The binder covered a surface of the target, endoribonuclease L-PSP, made up of one helix and the loops beside it. This surface combined several acidic side chains and an arginine with exposed backbone groups and a nonpolar stretch of leucines and proline. The starting design was a 72-residue minibinder that met it with two helices.

Target sequence: MGDIVDVPGVTTGTSPYPSARRVGDLVFVSGQVSFDDTGHVVGTDVVEQTRHSLTRLDRVLAAAGTTLHDIASATVYLANAGDAPRFNEEWMRWFAAEHRPARATVVADLLDPQLLVEIQAIAVTGRGSTEGKEAE

Starting binder sequence: MIERIFELFLANMAAIIAKTERYFARALAKYEASGGKGSEEEFKEELEKIIEAFYNKVKGNIENFLYDLAAQ

Modelled complex:
Amino acid sequence: MGDIVDVPGVTTGTSPYPSARRVGDLVFVSGQVSFDDTGHVVGTDVVEQTRHSLTRLDRVLAAAGTTLHDIASATVYLANAGDAPRFNEEWMRWFAAEHRPARATVVADLLDPQLLVEIQAIAVTGRGSTEGKEAE
Amino acid sequence: MIERIFELFLANMAAIIAKTERYFARALAKYEASGGKGSEEEFKEELEKIIEAFYNKVKGNIENFLYDLAAQ
């Protein structure tokens, strides 16, 4: 039914979950956090960690044949409520209004105490822009 | 409102302290469950992560306060 996507440095075949699952036109991406490929936290503030988490999310989406512009829905977990304004400022640099996904944003205790943000996304094939697919 | 911005800063600081206490409690419970056998170094590493994370969250809360204040 669905395709399993494992991205090197994100998940392996023995991980408890894949990097993403493709089901028809839908791509369900596991929550991305600001880890480097060895599992160490990158960045000490929410802006740096948002950038890195979105970079990792983009890598997984590309492996699944999609782009950030194909995201229809995102769930964002923030460690600290006070981080929301700066998180939103960075988020808006990545998502122009016409591609901005529906979003829930909540406070949580993330599993690693150093993590400030986690982003889980659902993308739909061809939602964003055909221009990204035509890049030379 | 400036006074509300400072009230949020204090509320967010309290939340950071409480979160740090929960992470410490989790680390301590894991260490005690191990009976301390060969796990002391893992416990020390976790404590270092918790303290560094606390420092970073406090710094972030201060930066957020200044960001919010500048937007007034």
């Amino acid at each position: 039914m669905g395709d399993i996507v494992d991205v090197p440095g994100v998940t392996t075949g023995t991980s408890p979950y894949p990097s993403a699952r493709r089901v028809g036109d839908l791509v369900f991406v596991s929550g991305q956090v600001s880890f480097d490929d060895t599992g160490h936290v990158v960045g000490t503030d929410v802006v740096e960690q948002t950038r890195h988490s979105l970079t990792r999310l983009d890598r997984v989406l590309a492996a699944a044949g999609t782009t950030l512009h194909d995201i229809a829905s995102a769930t964002v977990y923030l460690a600290n409520a006070g981080d929301a304004p700066r998180f939103n400022e960075e988020w808006m640099r990545w998502f122009a209004a016409e591609h901005r996904p529906a979003r829930a944003t909540v406070v949580a205790d993330l599993l690693d105490p150093q993590l400030l943000v986690e982003i889980q996304a659902i993308a739909v094939t061809g939602r964003g822009s055909t221009e990204g697919k035509e890049a030379e | 409102m400036i006074e509300r911005i400072f009230e949020l800063f204090l509320a967010n600081m309290a939340a950071i302290i409480a979160k740090t206490e929960r992470y410490f409690a989790r680390a301590l419970a894991k260490y005690e469950a191990s009976g301390g056998k060969g796990s002391e170094e893992e416990f020390k590493e976790e404590l270092e992560k918790i303290i560094e994370a606390f420092y970073n969250k406090v710094k972030g809360n201060i930066e957020n306060f200044l960001y919010d204040l500048a937007a007034q």

All structures and binding effects described here came from computation, not from measurement. Each candidate was made from the best design up to that point, called the reference, and was compared with it. The starting design was the first reference.

## Candidate 1: E46F/Y67R

Both mutations lay in binder helix 2, where E46 grazed target P113, and Y67 rested on P85, R86 and E89 of the target helix and hydrogen-bonded to E89. With E46F/Y67R in place, predicted binding fell. F46 packed against target P113, while R67 formed a salt bridge with E89 but left P85 and sat close to the positive charge of R86. Repulsion there may have outweighed the new contacts, although the two mutations were not separated.

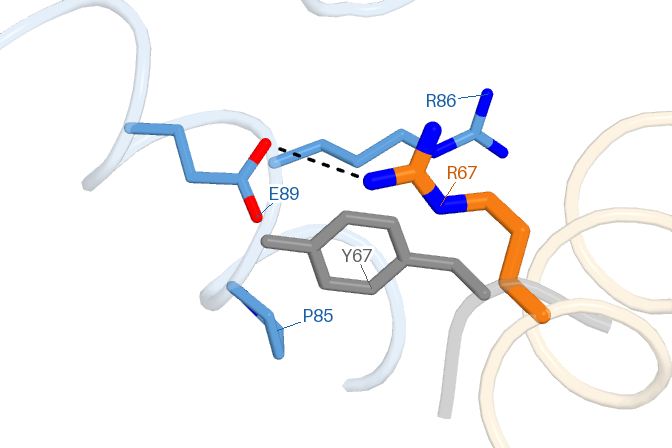
Y67R beside target P85, R86 and E89, with the old side chain in gray, the new one in orange and target residues in blue. These views use one predicted model apiece and draw its polar contacts as dashes; some don't hold up in repeat predictions, and the text doesn't count them.

## Candidate 2: Y67H

Histidine replaced binder Y67, whose ring lay across target P85, R86 and E89. The Y67H variant was expected to bind the target less tightly than the reference. H67 kept a hydrogen bond to E89 but none of the packing, which suggested that the bond alone could not stand in for the larger ring's contact with the target helix.

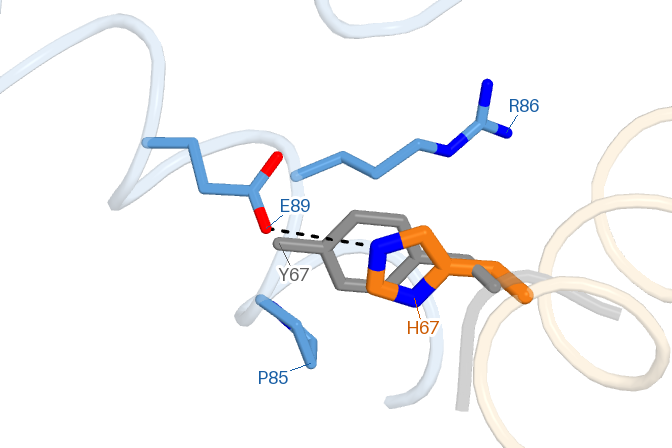
Y67H with target P85, R86 and E89.

## Candidate 3: K19R

Arginine replaced K19 in binder helix 1. The lysine had hydrogen-bonded to the backbone of target A79 and A108, leaned on A79 and formed a salt bridge with D109. In the K19R variant, predicted recognition of the target was much poorer. R19 kept the A79 bond and the salt bridge, packed against D109 and bonded to N80 instead of A108. Elsewhere, binder Y67 lost its bond to target E89. The broad guanidinium group may have fitted poorly between the target loops, but the contacts did not explain so large a loss.

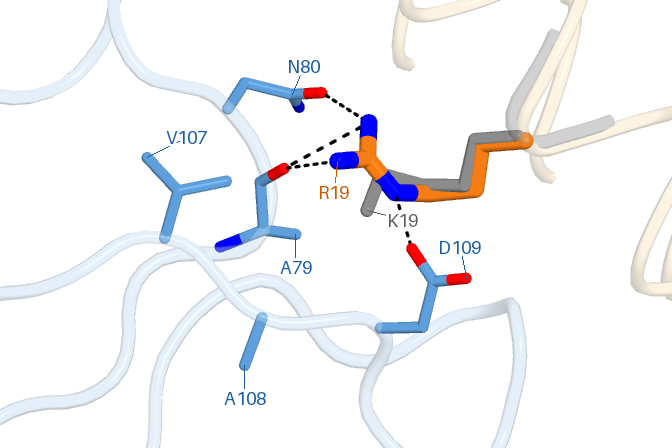
K19R among target A79, N80, V107, A108 and D109.

## Candidate 4: K49F

K49F put an aromatic ring in binder helix 2, where the lysine had lain against target Q114. When binding was computed for this variant, the result was a loss relative to the reference. F49 only brushed Q114, which gained a hydrogen bond from binder E52, and binder Y67 no longer packed against target E89. A rigid ring probably suited this polar edge of the loop less well than a flexible lysine.

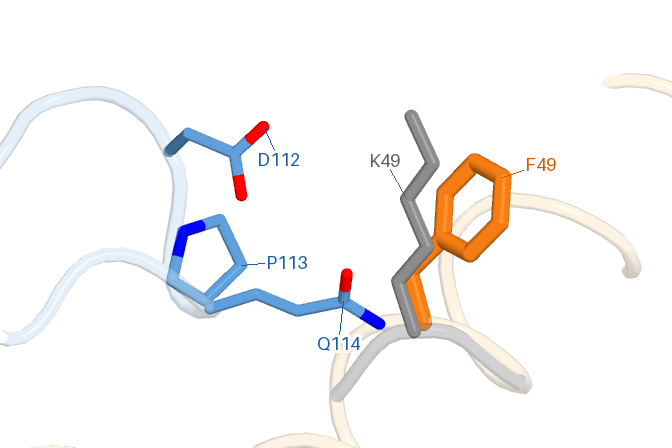
K49F near target D112, P113 and Q114.

## Candidate 5: N12S/E46K

These mutations altered two peripheral binder residues: N12 in helix 1, which skimmed target A81 and G82, and E46, which grazed target P113. The modeled complex suggested that N12S/E46K loosened binding. S12 retained a faint contact with G82, and K46 had no stable partner on the target. Such small differences gave no clear reason for the loss.

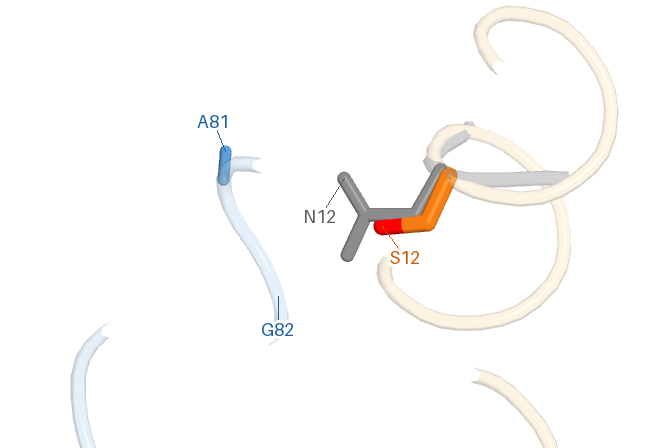
N12S near target A81 and G82.

## Candidate 6: Y23V

Valine replaced Y23 of binder helix 1, which had packed against target P113 and hydrogen-bonded to the backbone of L110. The binding prediction for Y23V was a large loss. The binder could no longer be placed reliably on the target, so no new contacts could be assigned. Short, branched valine probably could not cover the proline as a ring did, and it had no hydroxyl to offer the backbone.

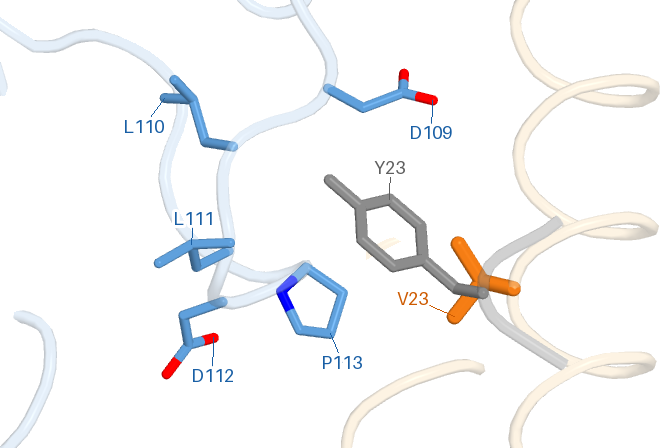
Y23V with the target loop from D109 to P113.

## Candidate 7: Y23Q

Y23Q substituted glutamine for the same binder tyrosine, the partner of target L110 and P113. With Y23Q in place, predicted binding fell sharply. No dependable bound arrangement emerged. Since glutamine can donate a hydrogen bond, polarity alone appeared insufficient without the reach and flat face of tyrosine.

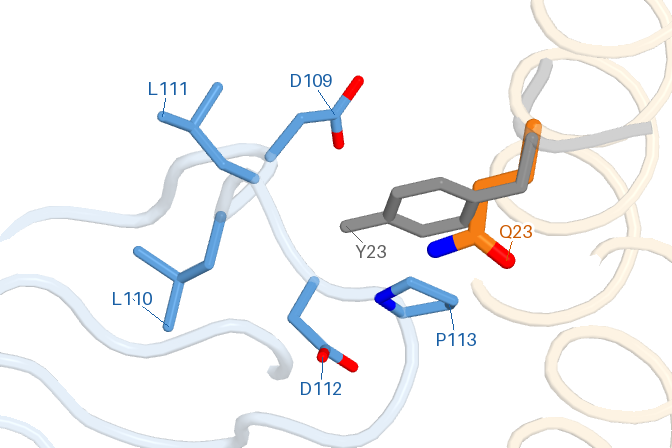
Y23Q with target D109, L110, L111, D112 and P113.

## Candidate 8: E63K

E63K reversed a charge in binder helix 2, where the glutamate had formed a salt bridge with target R86 while lying close to the like charge of target D45. The variant was expected to bind the target more tightly than the reference. K63 formed a salt bridge with D45 and packed against R86, although binder Y67 lost its hydrogen bond to target E89. The gain probably came from turning repulsion at D45 into attraction while staying in contact with R86. E63K was carried forward in the new reference.

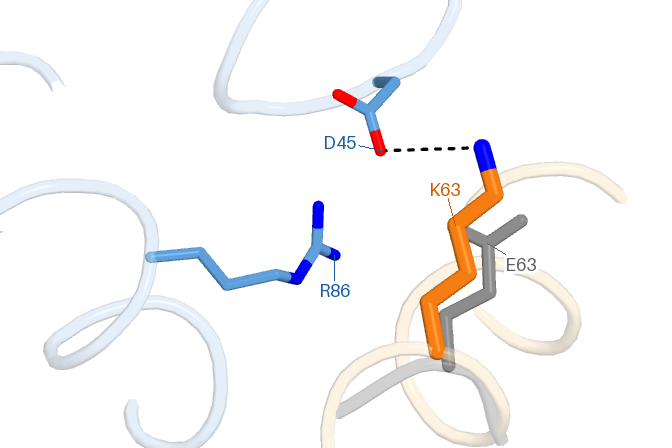
E63K with target D45 and R86.

## Candidate 9: K63E/Y67R

This candidate restored glutamate in place of binder K63, the partner of target D45 and R86, and put arginine in place of Y67, which rested on target P85, R86 and E89. In the K63E/Y67R variant, modeled recognition of the target was far poorer. E63 made no lasting contact, R67 packed only against the like-charged R86, and binder N64 lost its packing with target G82. Removing the D45 salt bridge and bringing two arginines together probably both contributed.

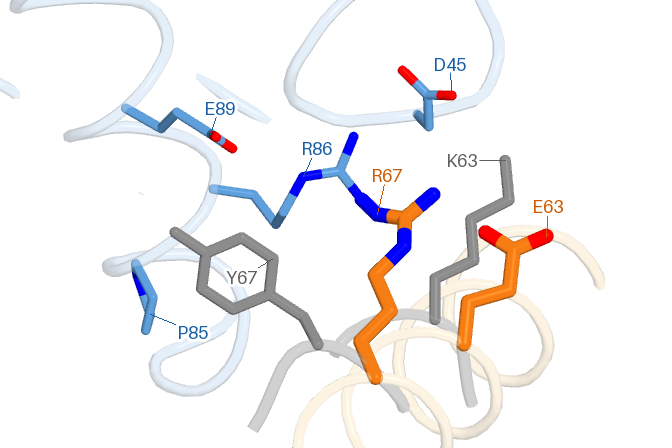
K63E/Y67R with target D45, P85, R86 and E89.

## Candidate 10: I16L/Y67F

I16L changed a residue of binder helix 1 that lightly touched target N80, and Y67F removed the hydroxyl from the ring lying on target P85, R86 and E89. Computed binding for this variant showed a large loss relative to the reference. Neither new side chain held a stable contact. Binder K63 lost target D45, and binder K57 lost target P113 and L116, while binder R26 and E46 gained contacts along target L110 to P113. The binder appeared to have shifted, but the effect could not be assigned to the missing hydroxyl alone.

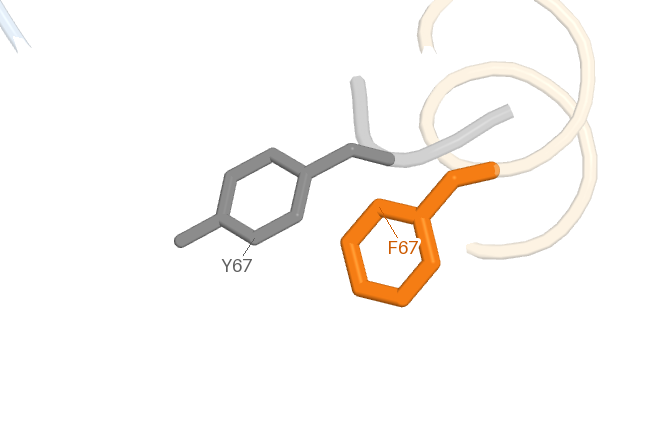
Y67F, with the old binder laid onto the new pose and no target residue close enough to be drawn.

## Candidate 11: K19V/I50T

Valine replaced binder K19, which engaged target A79, A108 and D109, and threonine replaced I50 of helix 2, which sat against target P113. Modeling suggested that K19V/I50T greatly loosened binding. The position of the binder was too uncertain to define contacts. Valine's side chain could not form hydrogen bonds, and threonine offered the proline less nonpolar surface, so either mutation or both could have been responsible.

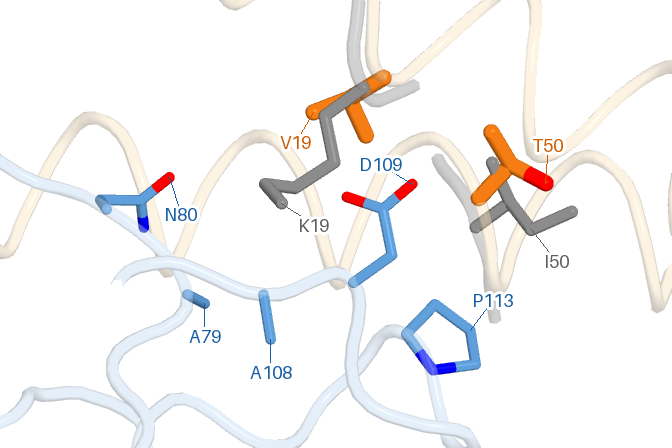
K19V/I50T laid onto the earlier design's pose, with target A79, N80, A108, D109 and P113.

## Candidate 12: S34A

S34A removed a hydroxyl from a position in binder helix 1 that had no persistent contact with the target. The predicted effect on binding was a loss. A34 likewise stayed clear of the target, while binder Y67 regained its hydrogen bond to target E89 and lost its packing with P85. The contacts offered no direct explanation.

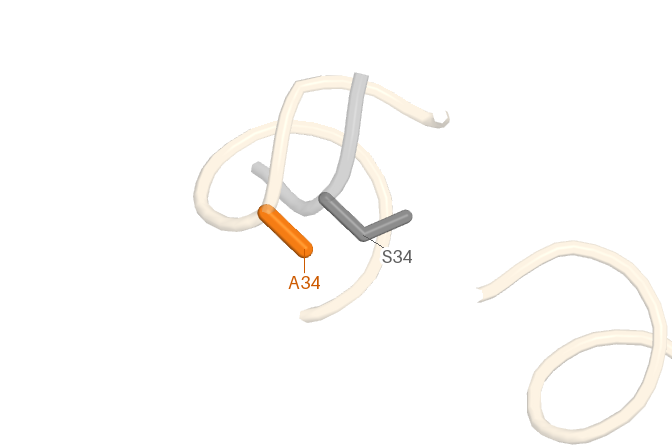
S34A, with no target residue near enough to be drawn.

## Candidate 13: R22Q/Y23F

These mutations changed neighbors in binder helix 1. In the reference, R22 formed a salt bridge with target D109, and Y23 lay against D109, L110 and P113 while bonding to the L110 backbone. With R22Q/Y23F in place, predicted binding dropped steeply. The model gave no trustworthy placement of the binder. Keeping an aromatic ring was apparently not enough when the hydroxyl and the adjacent positive charge were removed together.

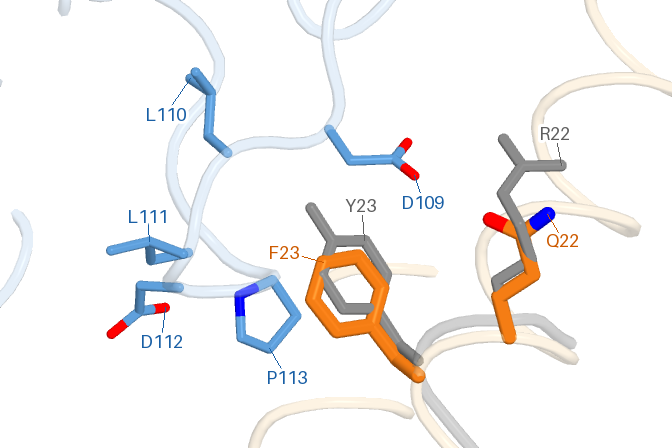
R22Q/Y23F with target residues D109 to P113.

## Candidate 14: G60S/D68E

G60S/D68E enlarged two residues of binder helix 2 that made only glancing contact, G60 with target R86 and D68 with target P85. The variant was expected to bind far less tightly than the reference. S60 hydrogen-bonded to target D83 and E68 packed against P85, but binder K63 now lay close to the like charge of R86. That repulsion, or crowding against the target helix, may have cost more than the added contacts returned.

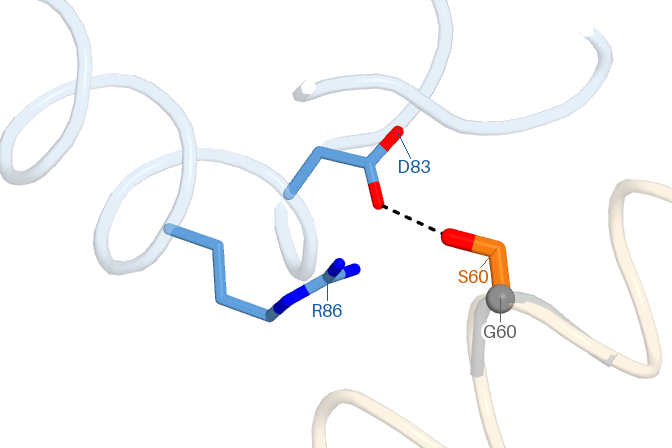
G60S with target D83 and R86.

## Candidate 15: K49N/I50F

Asparagine replaced binder K49, which in this reference ran along target D112, P113 and Q114 and formed a salt bridge with D112. Phenylalanine replaced binder I50, another partner of P113. In the K49N/I50F variant, predicted recognition of the target was much poorer. No reliable complex was obtained. The shorter, neutral asparagine could not keep the salt bridge, and the ring may have crowded the proline, but their separate effects were unknown.

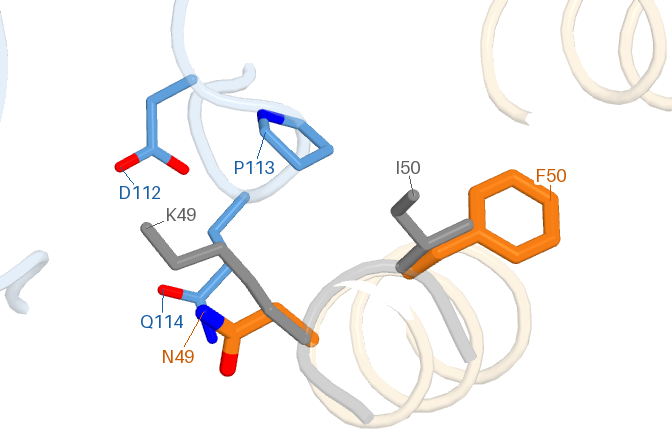
K49N/I50F laid onto the earlier design's pose, with target D112, P113 and Q114.

## Candidate 16: K19Q/A53G

Glutamine replaced binder K19, which bonded to the backbone of target A79 and A108 and paired with D109. Glycine replaced A53 of binder helix 2, which rested on target P113 and Q114. When binding was computed for K19Q/A53G, the result was a gain over the reference. Q19 hydrogen-bonded to the A79 backbone and to D109, G53 only skimmed the loop, and binder E46 now packed against P113. A slender amide may have suited the space between the loops, or removing the methyl group may have let helix 2 settle differently. Neither mutation was tested alone, and both were kept.

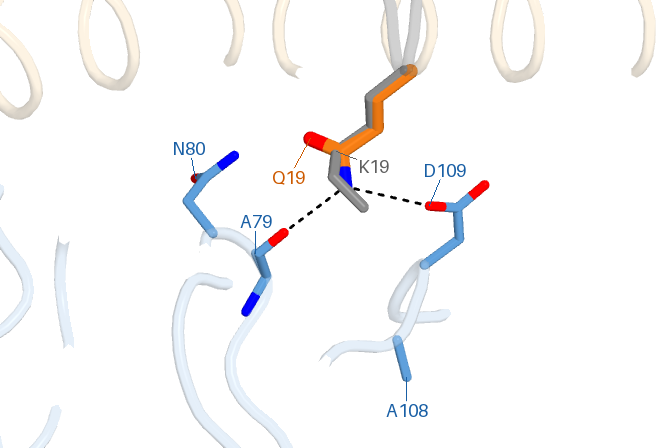
K19Q with target A79, N80, A108 and D109.

## The final design and the target's preferences

The best design was candidate 16, which carried K19Q/A53G/E63K relative to the start. It was predicted to bind far better than the starting design, and its interface was modeled with confidence.

Final binder sequence: MIERIFELFLANMAAIIAQTERYFARALAKYEASGGKGSEEEFKEELEKIIEGFYNKVKGNIKNFLYDLAAQ

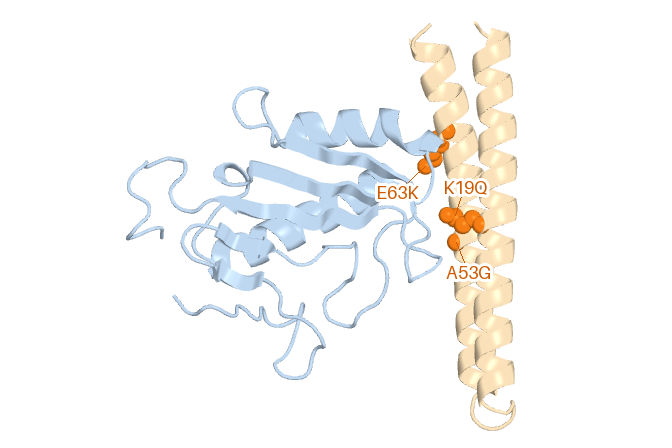
The whole final complex, with the target in pale blue, the binder in pale orange and the side chains that differ from the start as orange spheres.

Along the target loop from D109 to L116, the predictions favored a binder that surrounded P113 and hydrogen-bonded to the exposed backbone. This meant tyrosine at binder position 23 and a flexible lysine at 49, with arginine at 22 and isoleucine at 50 supported only by paired mutations. Binder R26 and K57 also bonded to this backbone but were never varied. At binder position 19, the favored side chain was a slender hydrogen-bond donor reaching target A79 and D109, either lysine or, together with glycine at 53, glutamine.

On the helix side of the target, the predictions favored lysine at binder position 63, facing target D45, and tyrosine at 67, spread over target P85, R86 and E89. They argued against arginine at binder positions 19 and 67, smaller side chains at 23 and 67, phenylalanine at 49, an acid at 63, and enlarging 60 and 68 together.